Designing an antibody against a thioredoxin

How does an antibody grip a surface where acidic and basic side chains crowd together beside amides and hydrophobic groups? Each polar group it buries gives up water and needs a partner in return, and a charge that attracts one neighbor may repel the next. This is the problem posed by a site on thioredoxin from Micromonosporaceae.

Target sequence: MTLLAYFSAPWCAPCRKFGPLLTAEAQARGLSVQRFDVDRDARTSAQNGITSVPTVLVWRDGQVVDRFGQLPPAALRERLEAACGR

Starting antibody Fv: VH: QVQLVQSGAEVKKPGSSVKVSCKASGGTLIIHAISWVRQAPGQGLEWMGWIYPLLRSDNYAQKFQGRVIITADESSNTAYMELNSLKSEDTAVYYCAKDLAADPGLPEGEYGLGFDIWGQGTMVTVSS VL: DIVLTQTPLSLPVSLGDQASISCRSSQSLVYSDGNTYLHWYLQKPGQSPKLLIYKVSNRASGVPDRFSGSGSGTDFTLKISRVEAEDLGVYFCSQDLSKSGITFGAGTKLELK

Predicted starting complex, target first:
Amino acid sequence: MTLLAYFSAPWCAPCRKFGPLLTAEAQARGLSVQRFDVDRDARTSAQNGITSVPTVLVWRDGQVVDRFGQLPPAALRERLEAACGR
Amino acid sequence: QVQLVQSGAEVKKPGSSVKVSCKASGGTLIIHAISWVRQAPGQGLEWMGWIYPLLRSDNYAQKFQGRVIITADESSNTAYMELNSLKSEDTAVYYCAKDLAADPGLPEGEYGLGFDIWGQGTMVTVSS
Amino acid sequence: DIVLTQTPLSLPVSLGDQASISCRSSQSLVYSDGNTYLHWYLQKPGQSPKLLIYKVSNRASGVPDRFSGSGSGTDFTLKISRVEAEDLGVYFCSQDLSKSGITFGAGTKLELK
């Protein structure tokens, strides 16, 4: 099972554009996205080593297999296609 | 729809421990935060802690720190709460409850909904 | 810890009455995203709690429109426009402004006169 954990914050200006892009591209590929707020979910964020936003963790079969920040659309599509295991 | 089914009632002696199970069906447990909440007879609700198995994350209410251990087993789709050094005041119904996680396509306001699914509860009675 | 104070603790009603339950928080529940993280649960006799209202005023799936929530900052109200027998039980408010310190009010028992 592949899952995306997306870490953001209301004060994160880049997240305003990246969040909708990530959501749309993940939905197009049938990938689940779980959103986390680094301040409301501070303990989870710290325990996963989140030091900047936006950050995406890609989980496959209970393991983190990729980690990335804000990406342009073409690079994001590449990462998400790899997450599907194509 | 996810459903949470808990293990049966238990009677325990002071000083012992109890481990209550919470099995998820109709969905995958590891993608959710699972909380444990207890309710002493005739009293209100008290949050004990949560586990987020996907992110290997846990947190405990300070009152229970050091006495409670919350775990999850991905292969059996089951969460557990173990409470040690039991006292008579630990007599309560223990609930597991699921927090709603964000999903692809969810509107911005759909996460942070509180506990949307609860187990049926497990009565734990501590008496000599 | 954020303390939630519910009033009244017991609310006797007749069927068909309006009912109003108050929850007051020891600090603001408004987060910097503009959301207010205050929820309401109903626990019917012999049952688990059930989510009724989330984020002040949003009805959970399947909750009748006779239930409404309102409030801001620290003061919140749950209203039932016409009490039915199935509405009897204990109502709890809860906050999860931070996921590290979730708390509940003591509850308000809605019961027949």

Every structure and effect described here comes from computational prediction, not from measurement. Antibody residues carry H: for the heavy chain or L: for the light chain and are numbered sequentially along each, while target residues have no prefix. Each candidate is compared with the parent sequence, the best design so far, and only a predicted gain is carried forward.

Problem: In CDR-L1, L:Asp33 lies against Pro10 near the similarly charged Asp37, and L:Tyr37 rests on Arg40. What does L:Asp33Val/L:Tyr37Ile do?

Solution: Predicted binding is reduced, and no reliable pose emerges. Losing the ring beside Arg40 may outweigh any relief of charge repulsion, but the substitutions cannot be separated.

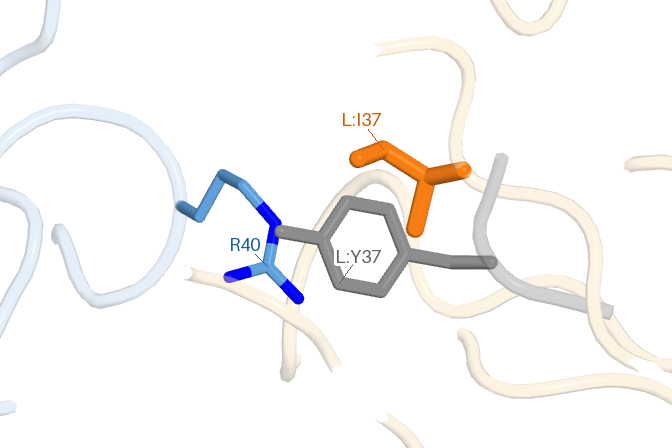
L:Tyr37Ile beside Arg40, with the old side chain gray, the new one orange and the target blue. Only one of the repeated predictions is pictured each time, with dashes for its possible hydrogen bonds; only those that persist from model to model count as bonds in the text.

Problem: H:Ala101 contacts Gln34, and H:Tyr111 grazes Arg35. L:Tyr31 nestles among Pro10, Asp37, Asp39 and Arg40, hydrogen bonding to Asp37 and the Arg40 backbone. How does H:Ala101Asn/H:Tyr111Lys/L:Tyr31Arg fare?

Solution: This candidate is predicted to bind more weakly. Its placement is uncertain, though removal of the well-connected L:Tyr31 is a plausible cause.

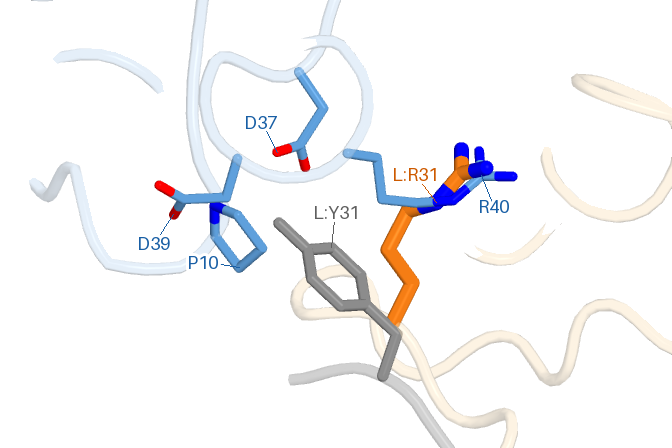
L:Tyr31Arg, overlaid on the parent pose, with Pro10, Asp37, Asp39 and Arg40.

Problem: H:Ser57 in CDR-H2 hydrogen bonds to Thr44 and Gln47 on a target helix. What follows from H:Ser57Ala?

Solution: Predicted binding is unchanged. Alanine still touches both residues, suggesting that the hydroxyl's bonds do little more than repay the cost of leaving water.

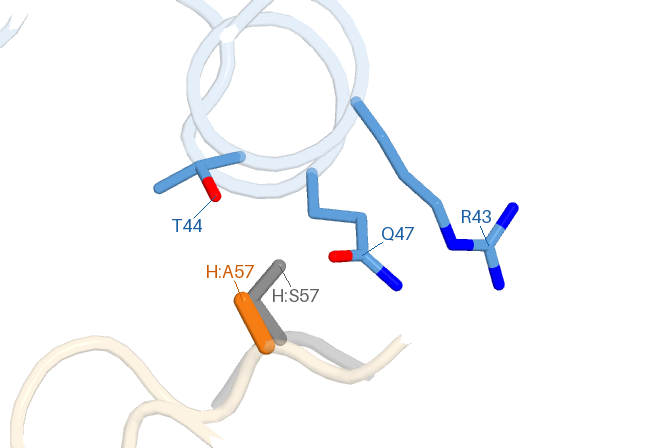
H:Ser57Ala with Arg43, Thr44 and Gln47.

Problem: What if that serine and the CDR-H3 tyrosine skimming Arg35 change together, in H:Ser57His/H:Tyr111Thr?

Solution: The prediction stays level. Histidine hydrogen bonds to Gln47, and threonine brushes Arg40. H:Tyr52 gains packing against Gln34 while H:Asp58 loses its salt bridge to Arg43, among other shifts that may cancel.

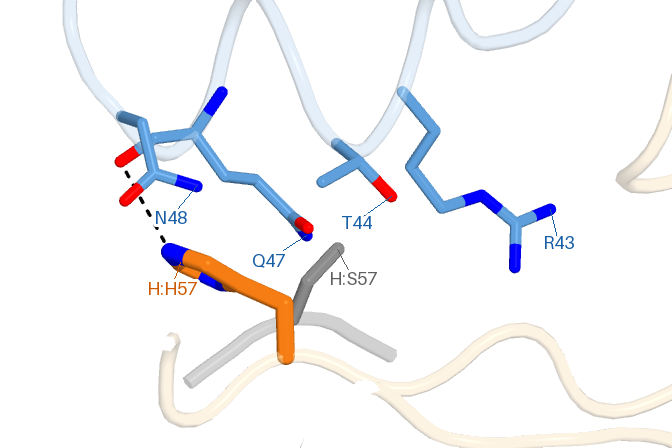
H:Ser57His with Arg43, Thr44, Gln47 and Asn48.

Problem: H:Gly105 in CDR-H3 has no lasting target contact, whereas L:Tyr31 bonds to Asp37 and the Arg40 backbone. What comes of H:Gly105Met/L:Tyr31Glu?

Solution: The result is a predicted loss, without a dependable pose. A carboxylate near Asp37 and Asp39 could be repelled, and replacing glycine could also restrict the heavy-chain loop.

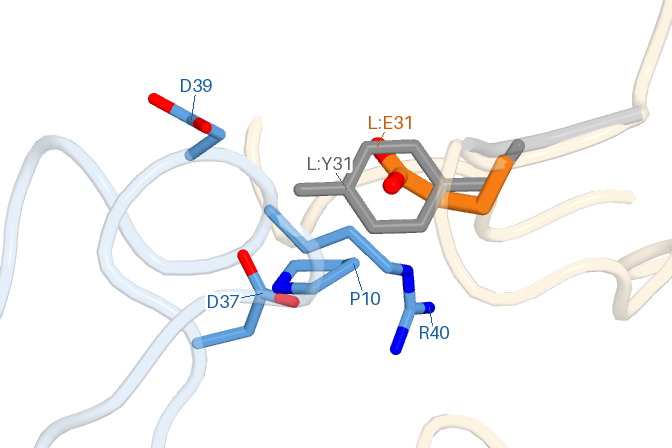
L:Tyr31Glu, overlaid on the parent pose, with Pro10, Asp37, Asp39 and Arg40.

Problem: In CDR-H3, H:Pro107 makes no consistent contact and H:Glu108 only just reaches Arg35. How does H:Pro107Asn/H:Glu108Asp compare?

Solution: Predicted binding is improved, and this becomes the parent sequence. Asparagine grazes Thr23 and Gln27, while aspartate finds no regular partner. The benefit may be indirect, through a reshaped loop, since H:Tyr111 now leans on Arg35 and hydrogen bonds to Asp41.

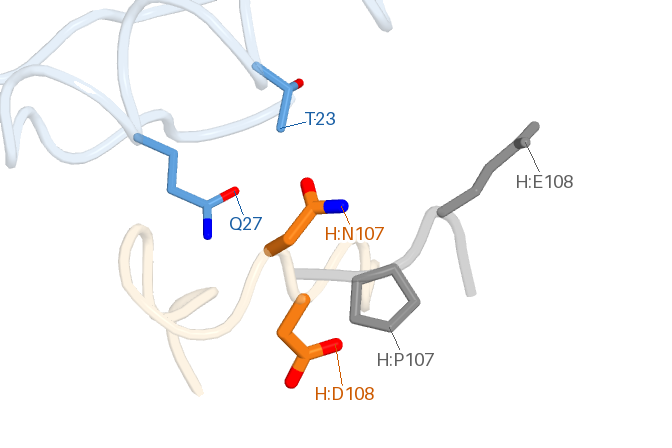
H:Pro107Asn/H:Glu108Asp near Thr23 and Gln27, with the old binder overlaid on the new pose.

Problem: H:Thr28 in CDR-H1 lightly touches Met1, and H:Tyr111 engages Arg35 and Asp41. What is the effect of H:Thr28Ala/H:Tyr111Lys?

Solution: The pair is predicted to impair binding. Neither new residue holds a target contact. Lysine's positive charge may sit poorly near Arg35, although it is not tested alone.

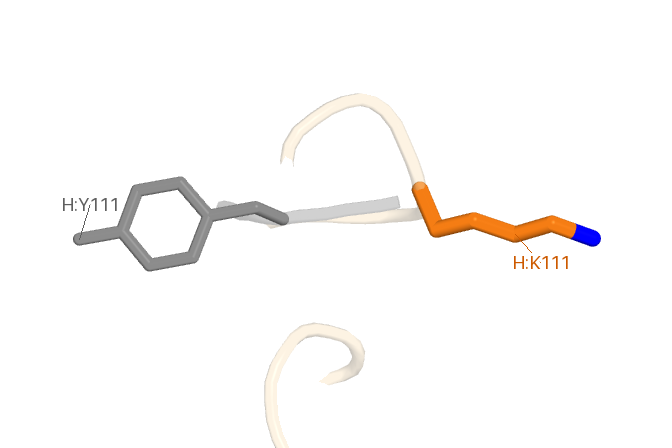
H:Tyr111Lys, with the old binder overlaid on the new pose and no target residue near enough to draw.

Problem: H:Gly109 in CDR-H3 makes glancing contact with Arg35. What happens with H:Gly109Ile?

Solution: There is no clear change in predicted binding. Isoleucine meets Gln34 and L:Lys99 forms a salt bridge with Asp41, but H:Tyr111 loses its Arg35 packing and Asp41 hydrogen bond, apparently an even trade.

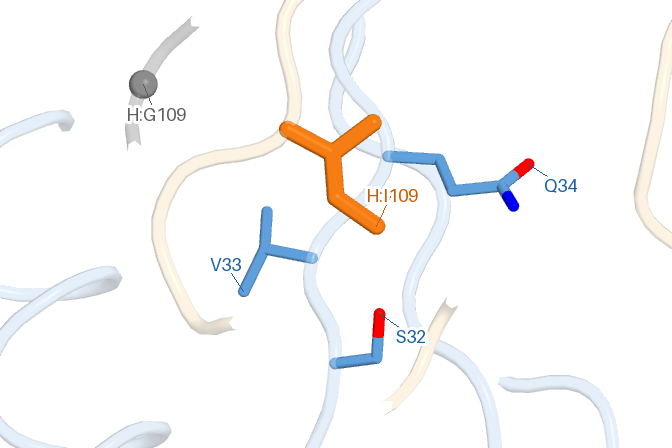
H:Gly109Ile by Ser32, Val33 and Gln34, with the old binder overlaid on the new pose.

Problem: H:Asn107 skims Thr23 and Gln27, while H:Tyr111 lies against Arg35 and bonds to Asp41. Where does H:Asn107Ile/H:Tyr111Asn lead?

Solution: The candidate is predicted to bind about as well as the parent sequence. Isoleucine contacts Gln27, and H:Asp108 settles against Thr23 and Arg35, perhaps compensating for the faint contacts left at H:Asn111.

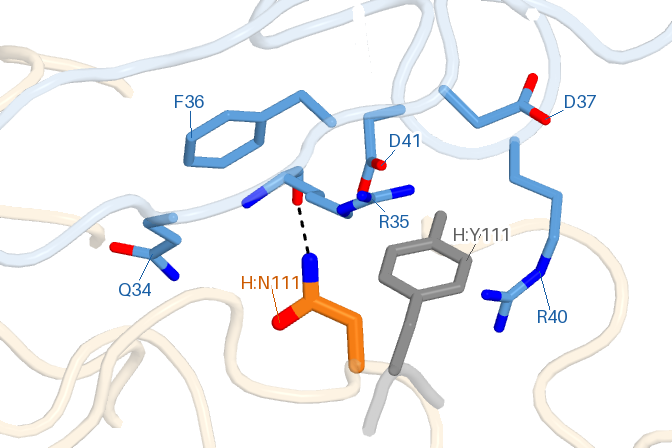
H:Tyr111Asn with Gln34, Arg35, Phe36 and Asp41.

Problem: L:Asp96 in CDR-L3 holds Arg40 through a salt bridge and a backbone hydrogen bond. What does the neutral amide of L:Asp96Gln do?

Solution: Predicted binding holds steady. The salt bridge goes, but the backbone bond stays. New links from L:Tyr37 to Arg40 and from L:Lys99 to Asp41 may make up the difference.

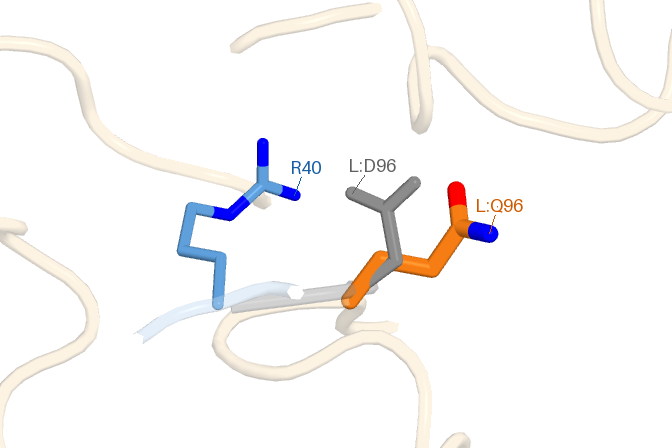
L:Asp96Gln beside Arg40.

Problem: H:Ser57 still bonds to Thr44 and Gln47. How does the longer side chain of H:Ser57Gln fare?

Solution: Neither gain nor loss is predicted. Glutamine hydrogen bonds to Asn48 while H:Leu55 loses its backbone bond to that residue, so one partner seems to replace another.

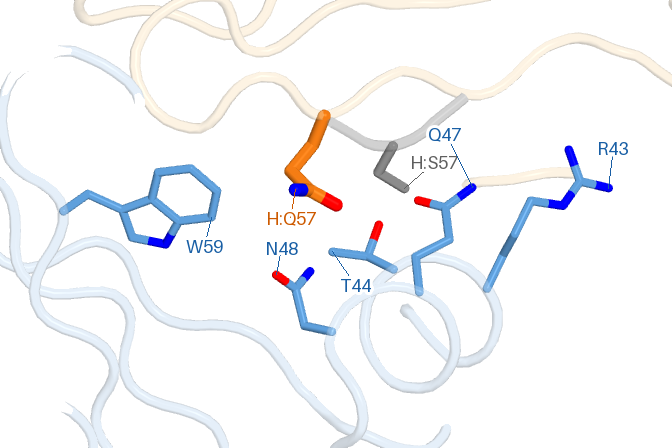
H:Ser57Gln with Thr44, Gln47, Asn48 and Trp59.

Problem: H:Ser57Tyr/L:Tyr37Phe puts a ring where serine meets Thr44 and Gln47, and removes the hydroxyl from the ring against Arg40. What results?

Solution: Predicted binding is unchanged. Phenylalanine keeps the Arg40 contact. The new tyrosine reaches Phe36 and Thr44 and hydrogen bonds to Asn48 and Trp59, but H:Leu54 and H:Leu55 give up contacts in that patch, suggesting competition for the same surface.

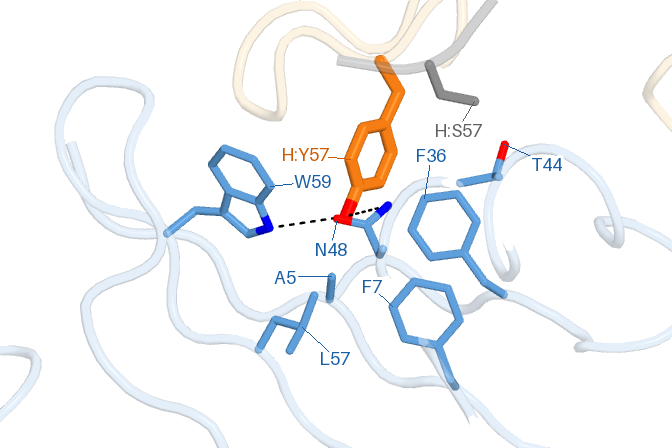
H:Ser57Tyr with Phe36, Thr44, Asn48 and Trp59.

Problem: In CDR-H2, H:Leu54 touches Leu3 and Trp59, and H:Leu55 touches Phe36, Thr44, Asn48 and Trp59. What does H:Leu54Phe/H:Leu55Val bring?

Solution: This candidate is predicted to bind more tightly and becomes the parent sequence. Phenylalanine retains Leu3 and Trp59, while valine retains Phe36, Trp59 and the backbone bond to Asn48. The contacts alone do not explain the gain, though a ring with a smaller neighbor may fit this hydrophobic patch more closely.

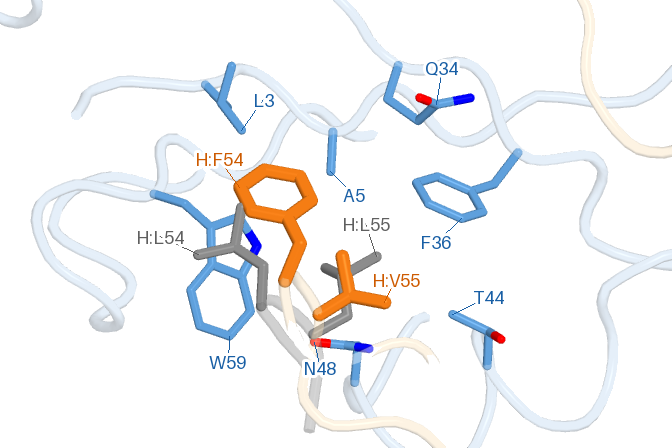
H:Leu54Phe/H:Leu55Val with Leu3, Ala5, Phe36, Asn48 and Trp59.

Problem: L:Asp96 remains paired with Arg40. What if L:Asp96Asn removes its charge while preserving its size?

Solution: Predicted binding stays about the same. Asparagine hydrogen bonds to Arg40 through both side chain and backbone. Together with the glutamine result, this suggests that the charge is dispensable.

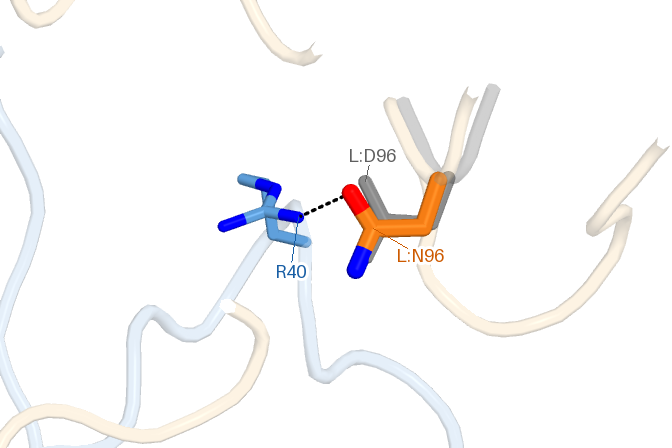
L:Asp96Asn beside Arg40.

Problem: In the current parent sequence, H:Asp108 forms a salt bridge with Arg35. How does H:Asp108Val compare?

Solution: It gives a predicted gain and is carried forward. Valine lies against Thr23 and Arg35, and H:Phe54 reaches Ala5. Arginine offers a hydrocarbon stem as well as a charge, and nonpolar packing here may be worth more than an ion pair that competes with water.

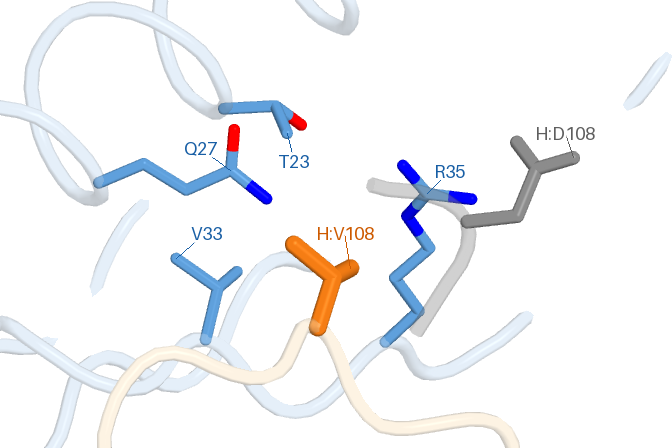
H:Asp108Val among Thr23, Gln27, Val33 and Arg35, with the old binder overlaid on the new pose.

Problem: H:Tyr52 hydrogen bonds to Gln34 and, like H:Tyr111, contacts Phe36. The H:Gly109 backbone now pairs with those of Val33 and Arg35. What comes of H:Tyr52Phe/H:Gly109Ile/H:Tyr111His?

Solution: The combination is predicted to improve binding and enters the parent sequence. Phenylalanine keeps Phe36, histidine takes over hydrogen bonding to Gln34, and isoleucine adds Gln34 packing while preserving the backbone pairing. A beta-branched residue may suit this strand-like arrangement, but H:Gly109Ile alone is neutral in an earlier parent sequence, so no single substitution can claim the credit.

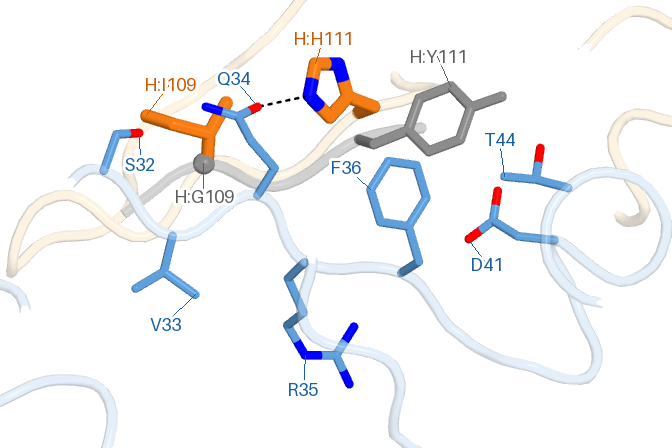
H:Gly109Ile/H:Tyr111His with Val33, Gln34, Arg35 and Phe36.

Problem: H:Ile30 brushes Met1, H:Leu106 rests on Thr23, and the L:Leu97 backbone bonds to Arg40. What is the effect of H:Ile30Leu/H:Leu106Met/L:Leu97Asp?

Solution: Predicted binding is sharply reduced. None of the new residues maintains a target contact, and CDR-H2 loses packing from H:Trp50 to Arg43, H:Phe54 to Phe36 and H:Val55 to Thr44. Such scattered losses suggest a shift across the interface, with no one substitution identifiable as the cause.

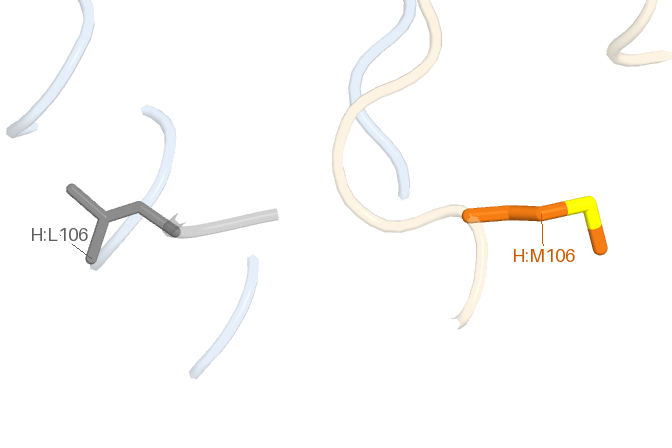
H:Leu106Met, with the old binder overlaid on the new pose and no target residue within drawing range.

Problem: H:Asp58 in CDR-H2 bonds to Arg43 and Gln47 through both backbone and side chain, and L:Tyr37 lies against Arg40. How does H:Asp58Glu/L:Tyr37Arg fare?

Solution: The candidate is predicted to bind more weakly. Glutamate keeps the backbone bonds but loses the Arg43 salt bridge and the side-chain bond to Gln47, perhaps because it is too long. The new arginine brings positive charge against Arg40. Either change could contribute.

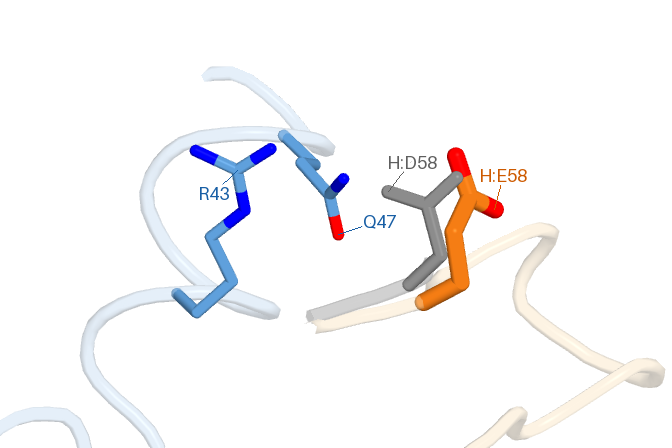
H:Asp58Glu with Arg43 and Gln47.

The best design overall carries H:Tyr52Phe/H:Leu54Phe/H:Leu55Val in CDR-H2 and H:Pro107Asn/H:Glu108Val/H:Gly109Ile/H:Tyr111His in CDR-H3, with the light chain unaltered. It is predicted to bind far more tightly than the starting antibody, and its interface is modelled with confidence.

Final sequence: VH: QVQLVQSGAEVKKPGSSVKVSCKASGGTLIIHAISWVRQAPGQGLEWMGWIFPFVRSDNYAQKFQGRVIITADESSNTAYMELNSLKSEDTAVYYCAKDLAADPGLNVIEHGLGFDIWGQGTMVTVSS VL: DIVLTQTPLSLPVSLGDQASISCRSSQSLVYSDGNTYLHWYLQKPGQSPKLLIYKVSNRASGVPDRFSGSGSGTDFTLKISRVEAEDLGVYFCSQDLSKSGITFGAGTKLELK

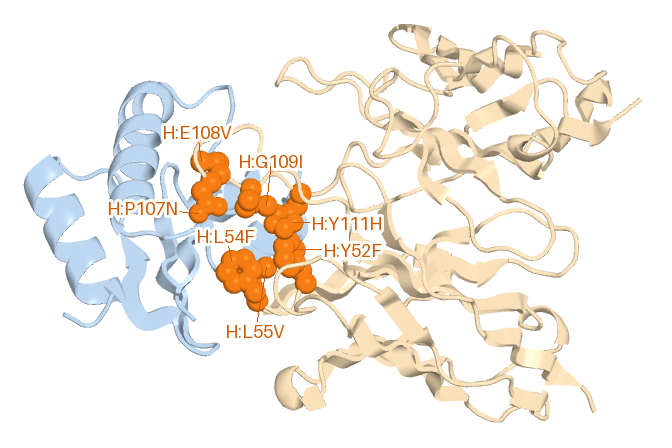
The final complex, with the target pale blue, the binder pale orange and side chains that differ from the start as orange spheres.

What does this target want from a binder? Over Leu3, Ala5, Phe36 and Trp59, the predictions favor a hydrophobic CDR-H2, with rings at H:Phe52 and H:Phe54 beside a compact H:Val55. On the neighboring helix they favor retaining H:Trp50 and the short acid H:Asp58 against Arg43, while H:Ser57 accepts small or large replacements without benefit.

Along the strand from Val33 to Arg35, they favor backbone pairing through H:Asn107 and H:Ile109, nonpolar side chains at H:Val108 and H:Ile109, and a hydrogen-bonding partner for Gln34 such as H:His111. Only the valine's predicted benefit is isolated by a single substitution. Around Arg40, they favor aromatic rings at L:Tyr31 and L:Tyr37 and backbone bonds from L:Asp96 and L:Leu97, with a neutral amide serving as well as the aspartate.

The predicted losses all involve combined substitutions, so their lessons are tentative. They argue against charged replacements for L:Tyr31 or L:Leu97, removal of the L:Tyr37 ring, lengthening H:Asp58, and lysine in place of H:Tyr111.